# An antibody against a barrier-to-autointegration factor-like protein

A loop tryptophan is the landmark of this site on the barrier-to-autointegration factor-like protein of Cololabis saira. The binder is an antibody Fv, with heavy (HC) and light (LC) chains numbered sequentially. All structures here are models, and their binding effects are predicted rather than measured.

Target: MADDTKKHRAFVAELMWSKPVTALPGIGEKKLGKNLRTQGFTRASAVLGHFVQMGRDPEKFKKWLKDDIRAKIHQADLCTRALVEWCDAFL

Starting binder: VH: EVKLVESGGGLVQPGGSLKLSCATSGFTFSSSDLYWVRQNSEKRLEWVAFILYDYDLKFYADIVKGRFTISRDNAKNTLYLQMSRLKSEDTAMYYCTRSRELDTPEKPGVVFMADWGQGTLVTVSA VL: DIQMTQTTSSLSASLGDRVTISCRASQDISGYLNWYQQKPDGTVKLLIFYADSLHSGVPSRFSGSGSGTDYSLTISNLEQEDIATYFCQQNKYMPPTFGGGTKLEIL

Predicted structure:
């Protein structure tokens, strides 16, 4: 929990351009990071681009994370909240 | 050999518009992140906009949001900056740059402007 | 925005000297700092990235150091071609920001 909060604060405050997908809150190296890379998402900005392409719709994006990337509900929520906050701050 | 060549600068009245071009060669344009950076008469460098190759995501400095649009044409290997509602404080030399990155355990998430063009001068004067 | 400060705007030195140019960030940037050289003709080149990593093709007389908020560029054995303005730039936080530059002149 404290680790998730720290990861969230770092992500939303920092440049994401070259960061790996595992910099996204809720996305770990062993499962979701591998699943994202298998789907062609290697950089965090590629996942951000996908979120933007979906109209920045949190419910559509969470569903994609759960259905296609196999995220659990909590993991999908953490990732989506971070992207929403980042976009609100910098887009 | 990497080349970036800006063009389209000139003299314009306040409220006017200009479109800058940056013709490139010597690297894979469609998979590169690209920036516009400007330098004013006081020699201060300021980031203006960038475009990521991921879905052509675009980001702007607050002072140009709503007035400037970055874009690119992968078929022509050319980056653009459409500038509208120009102000005197937009007077600057405009550079395009190619970004490079490293992400290793030793150098995590490192980004730098590896290659720069010669610049094109924009002067906004009544 | 992260303020990048180069307090020395102009510096004079002799051929063969060692010079050090300082750069300070308004908060910790954890080594995400780049150095650029701008020649008098306006040409800009990357020298150093990630505080101390030398870019390909840059002479070894250039070196970078620092951490946290305080960074330096050192030029050893100064040569005529080193007449330029040197800019630091942080790339940890949005937006990327540059120092004001240090103009190096050779006596």
């Amino acid at each position: 929990m404290a680790d998730d909060t720290k990861k969230h604060r770092a992500f939303v405050a920092e440049l994401m351009w070259s960061k790996p997908v595992t910099a996204l809150p809720g996305i770990g190296e062993k499962k979701l990071g591998k699943n994202l890379r298998t789907q062609g998402f290697t950089r965090a900005s590629a996942v951000l681009g996908h979120f933007v392409q979906m109209g920045r719709d949190p419910e559509k994006f969470k569903k994609w994370l759960k259905d296609d990337i196999r995220a659990k509900i909590h993991q999908a929520d953490l990732c989506t909240r971070a992207l929403v906050e980042w976009c609100d701050a910098f887009l | 050999e990497v080349k970036l060549v800006e063009s389209g600068g000139g003299l314009v009245q306040p409220g006017g518009s200009l479109k800058l071009s940056c013709a490139t060669s010597g690297f894979t344009f469609s998979s590169s992140d690209l920036y516009w950076v400007r330098q004013n008469s006081e020699k201060r460098l300021e980031w203006v906009a960038f475009i990521l190759y991921d879905y052509d995501l675009k980001f702007y400095a607050d002072i140009v949001k709503g007035r400037f649009t970055i874009s690119r044409d992968n078929a022509k290997n050319t980056l653009y900056l459409q500038m509208s509602r120009l102000k005197s404080e937009d007077t600057a030399m405009y550079y395009c740059t190619r970004s490079r990155e490293l992400d290793t355990p030793e150098k995590p998430g490192v980004v730098f402007m590896a290659d720069w063009g010669q610049g094109t001068l924009v002067t906004v004067s009544a | 925005d992260i303020q990048m400060t180069q307090t020395t705007s102009s510096l004079s030195a002799s051929l063969g000297d060692r010079v050090t140019i300082s750069c300070r960030a308004s908060q910790d940037i954890s080594g995400y700092l780049n150095w650029y050289q701008q020649k008098p003709d306006g040409t800009v080149k990357l020298l150093i990235f990630y505080a101390d990593s030398l870019h390909s093709g840059v002479p070894s007389r250039f070196s970078g150091s620092g951490s946290g908020t305080d960074y330096s560029l050192t030029i050893s054995n100064l040569e005529q071609e080193d007449i330029a303005t040197y800019f630091c730039q942080q790339n940890k936080y949005m937006p990327p920001t540059f120092g004001g530059g240090t103009k190096l002149e050779i006596l």

Each design mutates the parent sequence, the best one so far.

## CDR-H2 and neighbouring loops

HC Y55 rests on target G49, H50 and Q53, while HC K58 grazes target L91. Do Y to I at position 55 and K to F at position 58 improve predicted affinity?

Result: No, it is far poorer, with no reliable pose. Losing the ring may hurt, but neither mutation is isolated.

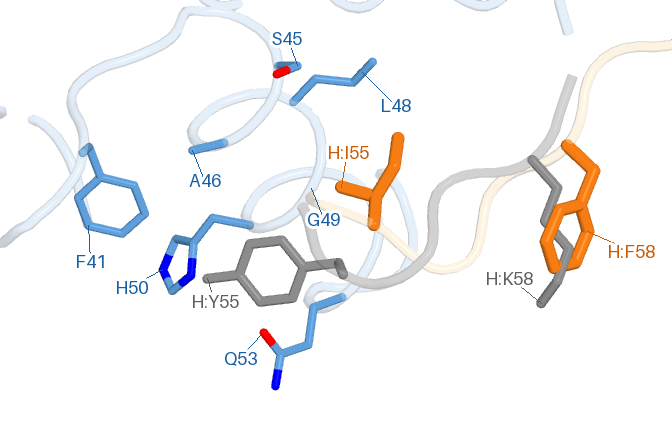
HC Y to I at position 55 and K to F at position 58 near target G49, H50 and Q53, with old side chains gray, new ones orange and target residues blue. Only one of the repeated predictions is pictured each time, with dashes for its possible hydrogen bonds; the text follows the consensus of the predictions, so the two can differ.

HC F50 touches target W17, and LC M94 touches target L15, W17 and F90. With F to H at position 50 and M to I at position 94, does predicted binding at least match the parent's?

Result: Yes, it surpasses it, and both mutations carry forward. The old contacts persist, LC I94 adds target W86, and HC D103 reaches target P20. Either mutation could be responsible.

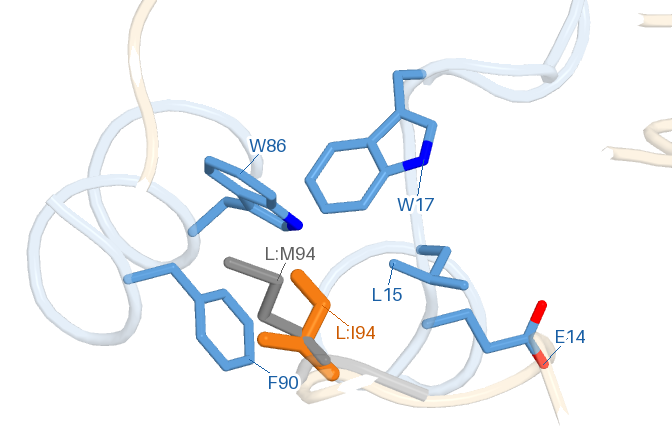
LC M to I at position 94 beside target L15, W17, W86 and F90.

HC L57 lies against target L48, G49 and V52. Is modelled binding impaired by L to Q at position 57?

Result: Yes, severely, and the pose becomes uncertain. A polar amide probably suits this hydrophobic patch poorly.

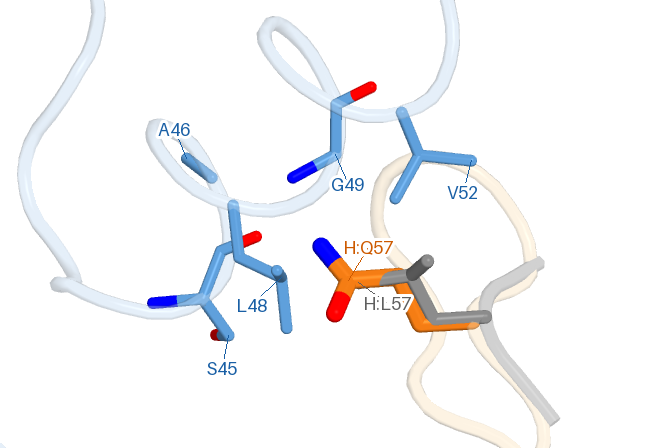
HC L to Q at position 57, overlaid on the parent's pose near target L48, G49 and V52.

HC F59 touches target W17, L48, W86 and L91, and HC G109's backbone hydrogen-bonds to target S18. Do F to W at position 59 and G to N at position 109 raise predicted affinity?

Result: No, it falls sharply, with no dependable pose. Either larger residue might crowd the interface.

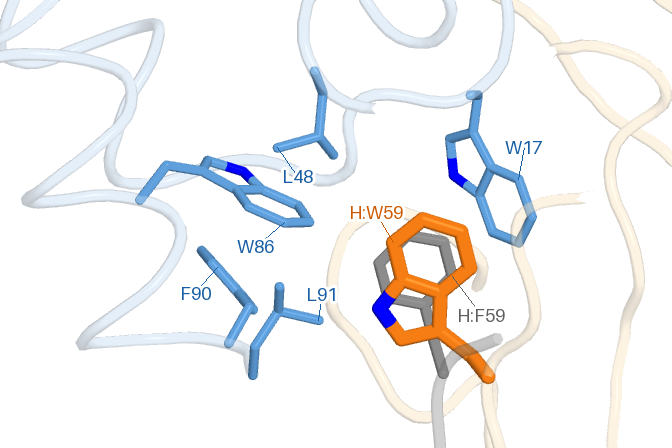
HC F to W at position 59 among target W17, L48, W86 and L91.

HC Y53 leans on target R43, and HC L57 covers target L48, G49 and V52. Can Y to G at position 53 with L to V at position 57 equal the parent's predicted binding?

Result: No, it falls far short and cannot be placed reliably. Both mutations shrink side chains, plausibly leaving gaps.

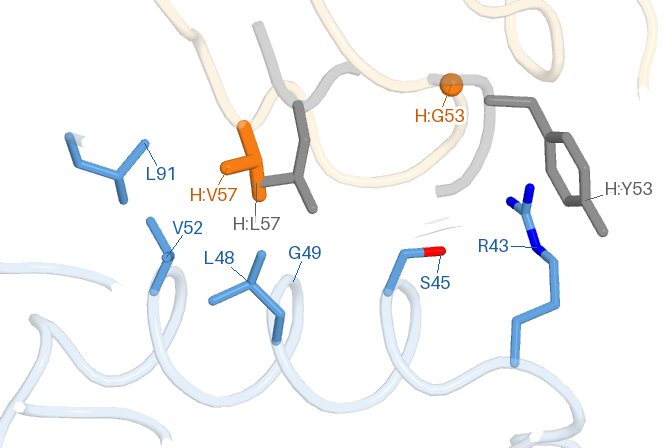
HC Y to G at position 53 and L to V at position 57 near target R43, L48 and V52.

## Around target W17 and R43

HC Y35 hydrogen-bonds to target W17, and LC I94 touches target L15, W17, W86 and F90. Is computed binding impaired by Y to W at position 35 with I to A at position 94?

Result: Yes, it is impaired. HC W35 touches target W17 without the hydrogen bond, LC A94 retains only target L15 and F90, and HC G109 loses its bond to target S18. Alanine may be too short, though both mutations could contribute.

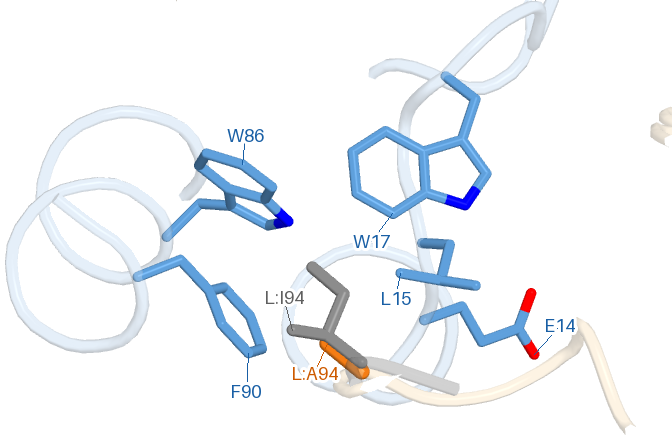
LC I to A at position 94 near target L15, W17, W86 and F90.

HC Y53 meets target R43, and LC I94 meets target L15, W17, W86 and F90. Do Y to T at position 53 and I to L at position 94 give better predicted affinity?

Result: No, about equal, so the parent stays. HC T53 hydrogen-bonds to target R43, perhaps compensating for the ring, and leucine keeps isoleucine's contacts.

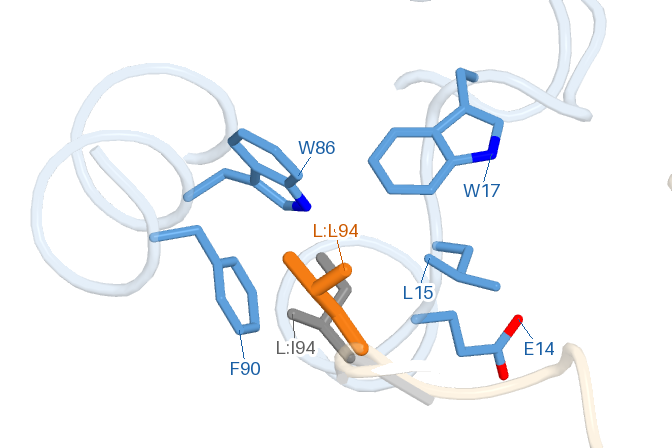
LC I to L at position 94 beside target L15, W17, W86 and F90.

LC N91 brushes target L15, and LC Y93 lies on target A13 and E14. Does predicted binding hold up with N to K at position 91 and Y to V at position 93?

Result: No, it drops far below the parent's, leaving the pose unresolved. A charge near leucine or the lost ring could be the cause.

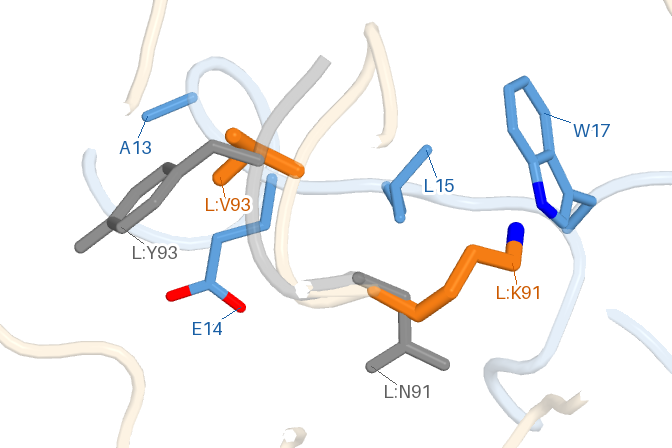
LC N to K at position 91 and Y to V at position 93, overlaid on the parent's pose near target A13, E14 and L15.

HC D33 forms a salt bridge with target R43. Is modelled binding weakened by D to E at position 33?

Result: Yes, although the bridge survives. A target E14 contact shifts from LC K92 to LC I94. The longer acid may nudge the binder, but the contacts give no clear explanation.

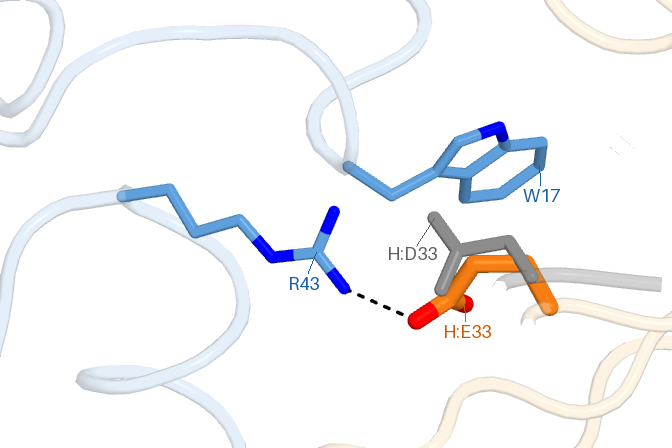
HC D to E at position 33 near target R43 and W17.

HC F59 contacts target W17, L48, W86 and L91. Does F to L at position 59 increase predicted affinity?

Result: No, it is about equal, and the parent stays. Leucine keeps only target W17 and W86, and HC Y35 loses its hydrogen bond to target W17. The ring appears dispensable.

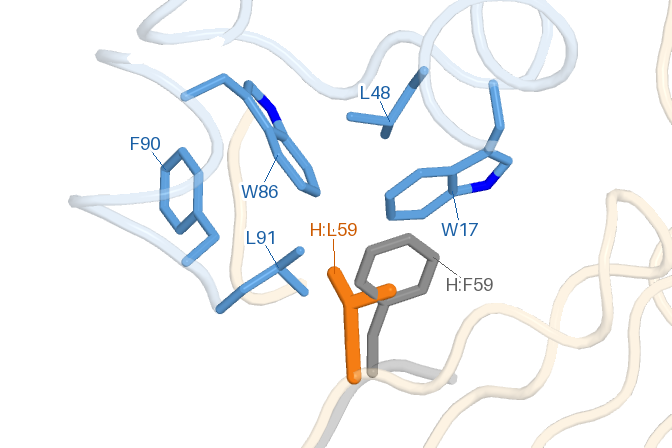
HC F to L at position 59 near target W17, L48, W86 and L91.

HC L52 sits against target W17. Is L to W at position 52 predicted to bind at least as well as the parent?

Result: No, it falls far short, without a trustworthy pose. There is probably no room for a second indole here.

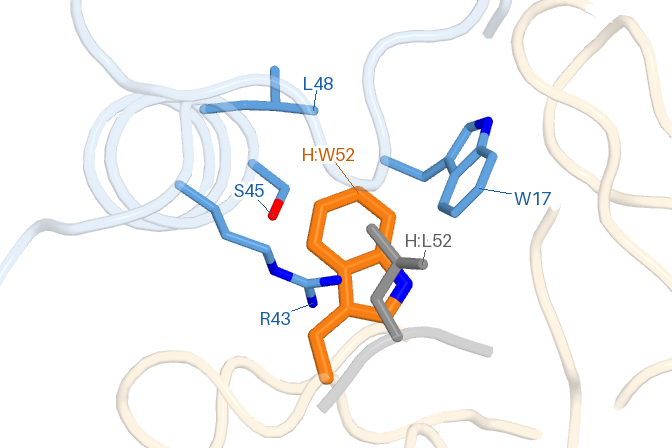
HC L to W at position 52 near target W17 and R43.

## The target's helices and adjoining loop

HC L57 touches target L48, G49 and V52, and HC F59 touches target W17, L48, W86 and L91. LC K92 contacts target E14 and shares a backbone hydrogen bond with target L15. Is predicted binding impaired by L to A at position 57, F to W at position 59 and K to L at position 92?

Result: Yes, greatly, and no pose is convincing. Both HC positions figure in earlier losses, making them suspects, but nothing separates the mutations.

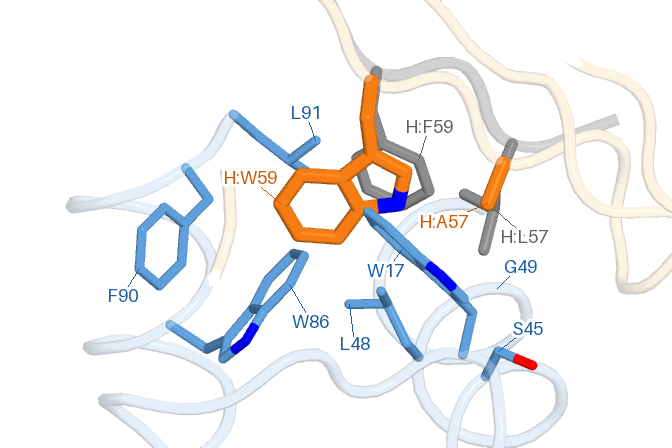
HC L to A at position 57 and F to W at position 59, overlaid on the parent's pose near target W17, L48 and W86.

HC F59 spans target W17, L48, W86 and L91, and HC V111 touches target W17 and S18. Do F to I at position 59 and V to N at position 111 improve predicted affinity?

Result: Yes, and both enter the parent sequence. HC I59 keeps only target W17, while HC N111 hydrogen-bonds to target S18 and HC H50 to target W17. HC L57 loses target G49, and HC G109 loses target S18. The new bonds may outweigh these losses, though neither mutation earns sole credit.

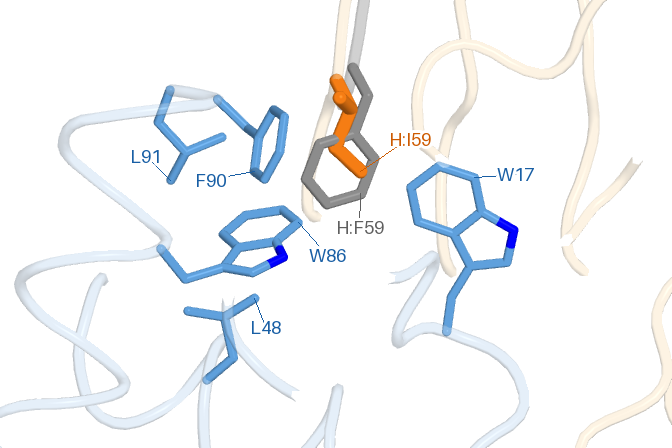
HC F to I at position 59 near target W17, L48 and W86.

HC Y55 covers target G49, H50 and Q53, now also hydrogen-bonding to that histidine. Does Y to N at position 55 match the parent's predicted binding?

Result: No, it falls short. Asparagine hydrogen-bonds to target Q53 and the G49 backbone but loses target H50. These bonds apparently cannot replace the broad ring.

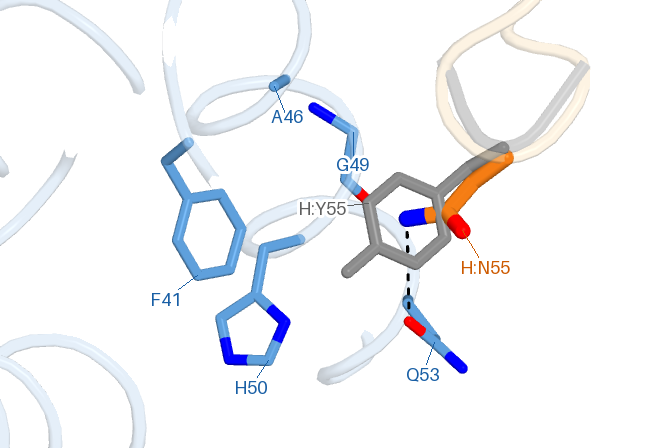
HC Y to N at position 55 near target G49, H50 and Q53.

HC Y55 still has those contacts. Is computed binding impaired by Y to L at position 55?

Result: Yes, it weakens. Leucine touches target G49 and Q53 but also misses target H50, and HC H50 loses its bond to target W17. Tyrosine's reach probably matters more than hydrophobicity alone.

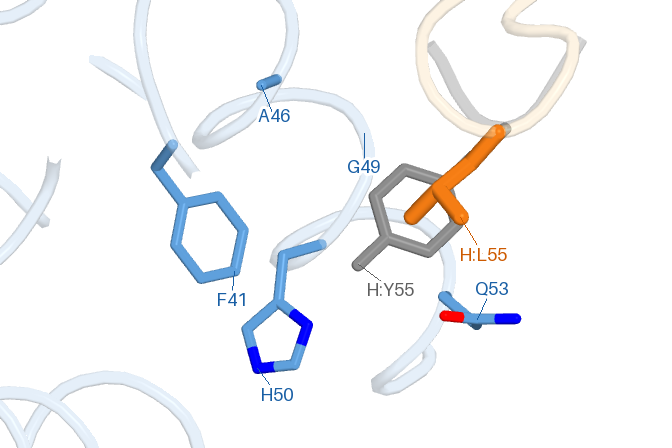
HC Y to L at position 55 near target G49, H50 and Q53.

## CDR-L3 and the target W17 loop

LC I94 contacts target L15, W17, W86 and F90. Does I to M at position 94, restoring the starting residue, give better predicted affinity?

Result: Yes, and it carries forward. Methionine keeps these contacts and adds a backbone hydrogen bond with target A13, perhaps because its flexibility lets the loop settle. The earlier gain with isoleucine may therefore have come from HC H50, although the background has since changed.

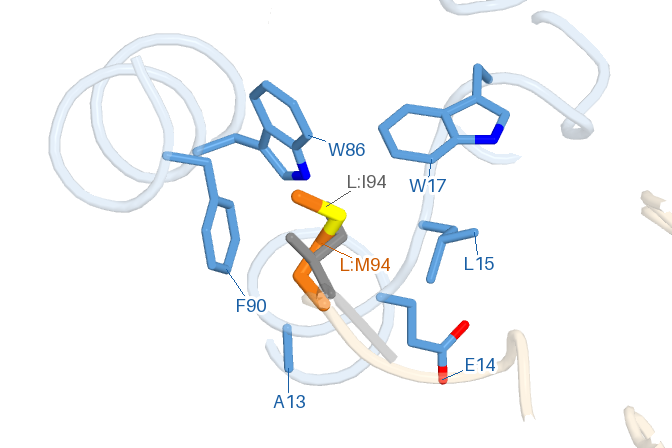
LC I to M at position 94 near target A13, L15, W17, W86 and F90.

HC Y35 and HC H50 touch target W17, the tyrosine also through a hydrogen bond. LC K92 contacts target E14 and bonds backbone to backbone with target L15. Do Y to M at position 35, H to M at position 50 and K to I at position 92 at least maintain predicted binding?

Result: Yes, they improve it, and all are kept. Both methionines touch target W17, and LC I92 preserves lysine's contacts. LC P96 reaches target W17, HC N111 presses against target S18, and HC G109 regains its bond there, while HC Y55 loses its bond to target H50. Flexible nonpolar chains may enclose the indole better, but individual contributions are unknown.

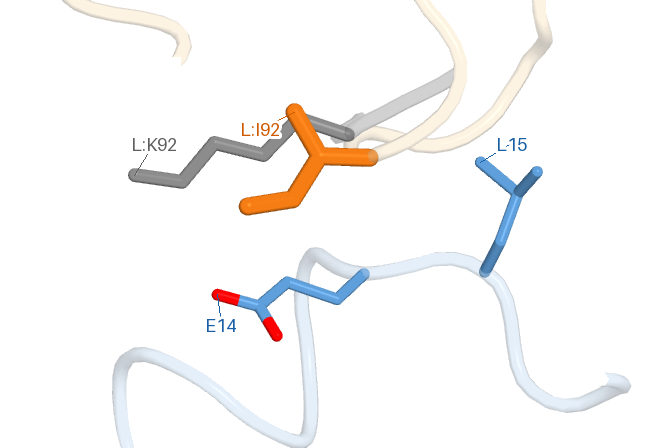
LC K to I at position 92 beside target E14 and L15.

## What the target wants

This last design is the best overall, with a confidently modelled interface and far better predicted binding than the start. Its net changes are HC M35, M50, I59 and N111, and LC I92.

Final binder: VH: EVKLVESGGGLVQPGGSLKLSCATSGFTFSSSDLMWVRQNSEKRLEWVAMILYDYDLKIYADIVKGRFTISRDNAKNTLYLQMSRLKSEDTAMYYCTRSRELDTPEKPGVNFMADWGQGTLVTVSA VL: DIQMTQTTSSLSASLGDRVTISCRASQDISGYLNWYQQKPDGTVKLLIFYADSLHSGVPSRFSGSGSGTDYSLTISNLEQEDIATYFCQQNIYMPPTFGGGTKLEIL

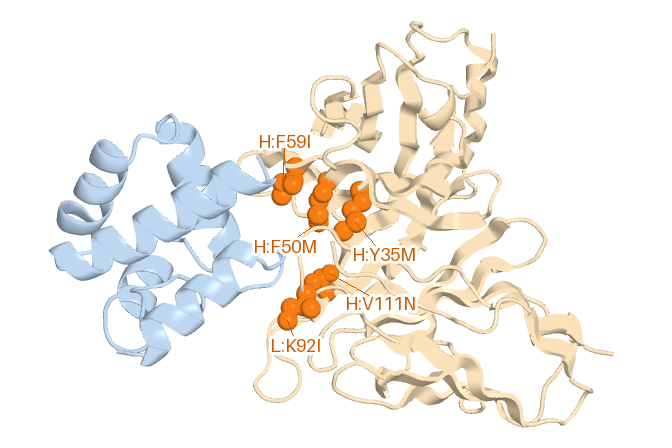
The final complex, with the target pale blue, the binder pale orange and changed side chains as orange spheres.

The predictions favor surrounding target W17 with medium-sized nonpolar side chains at HC 35, 50, 52 and 59, plus methionine at LC 94. Target R43 pairs with acids at HC 33, 54 and 101, with aspartate preferred at 33. HC Y55 and L57 suit the helix spanning target L48 to Q53. HC G109 and N111 hydrogen-bond to target S18, while LC 92 to 94 hold target A13 to L15, partly through backbone bonds.

They disfavor tryptophan at HC 52, glutamine at HC 57 and smaller replacements for HC Y55. Tryptophan at HC 35 or 59, shorter residues at HC 57 and alanine at LC 94 also look risky, though these appear only alongside other mutations.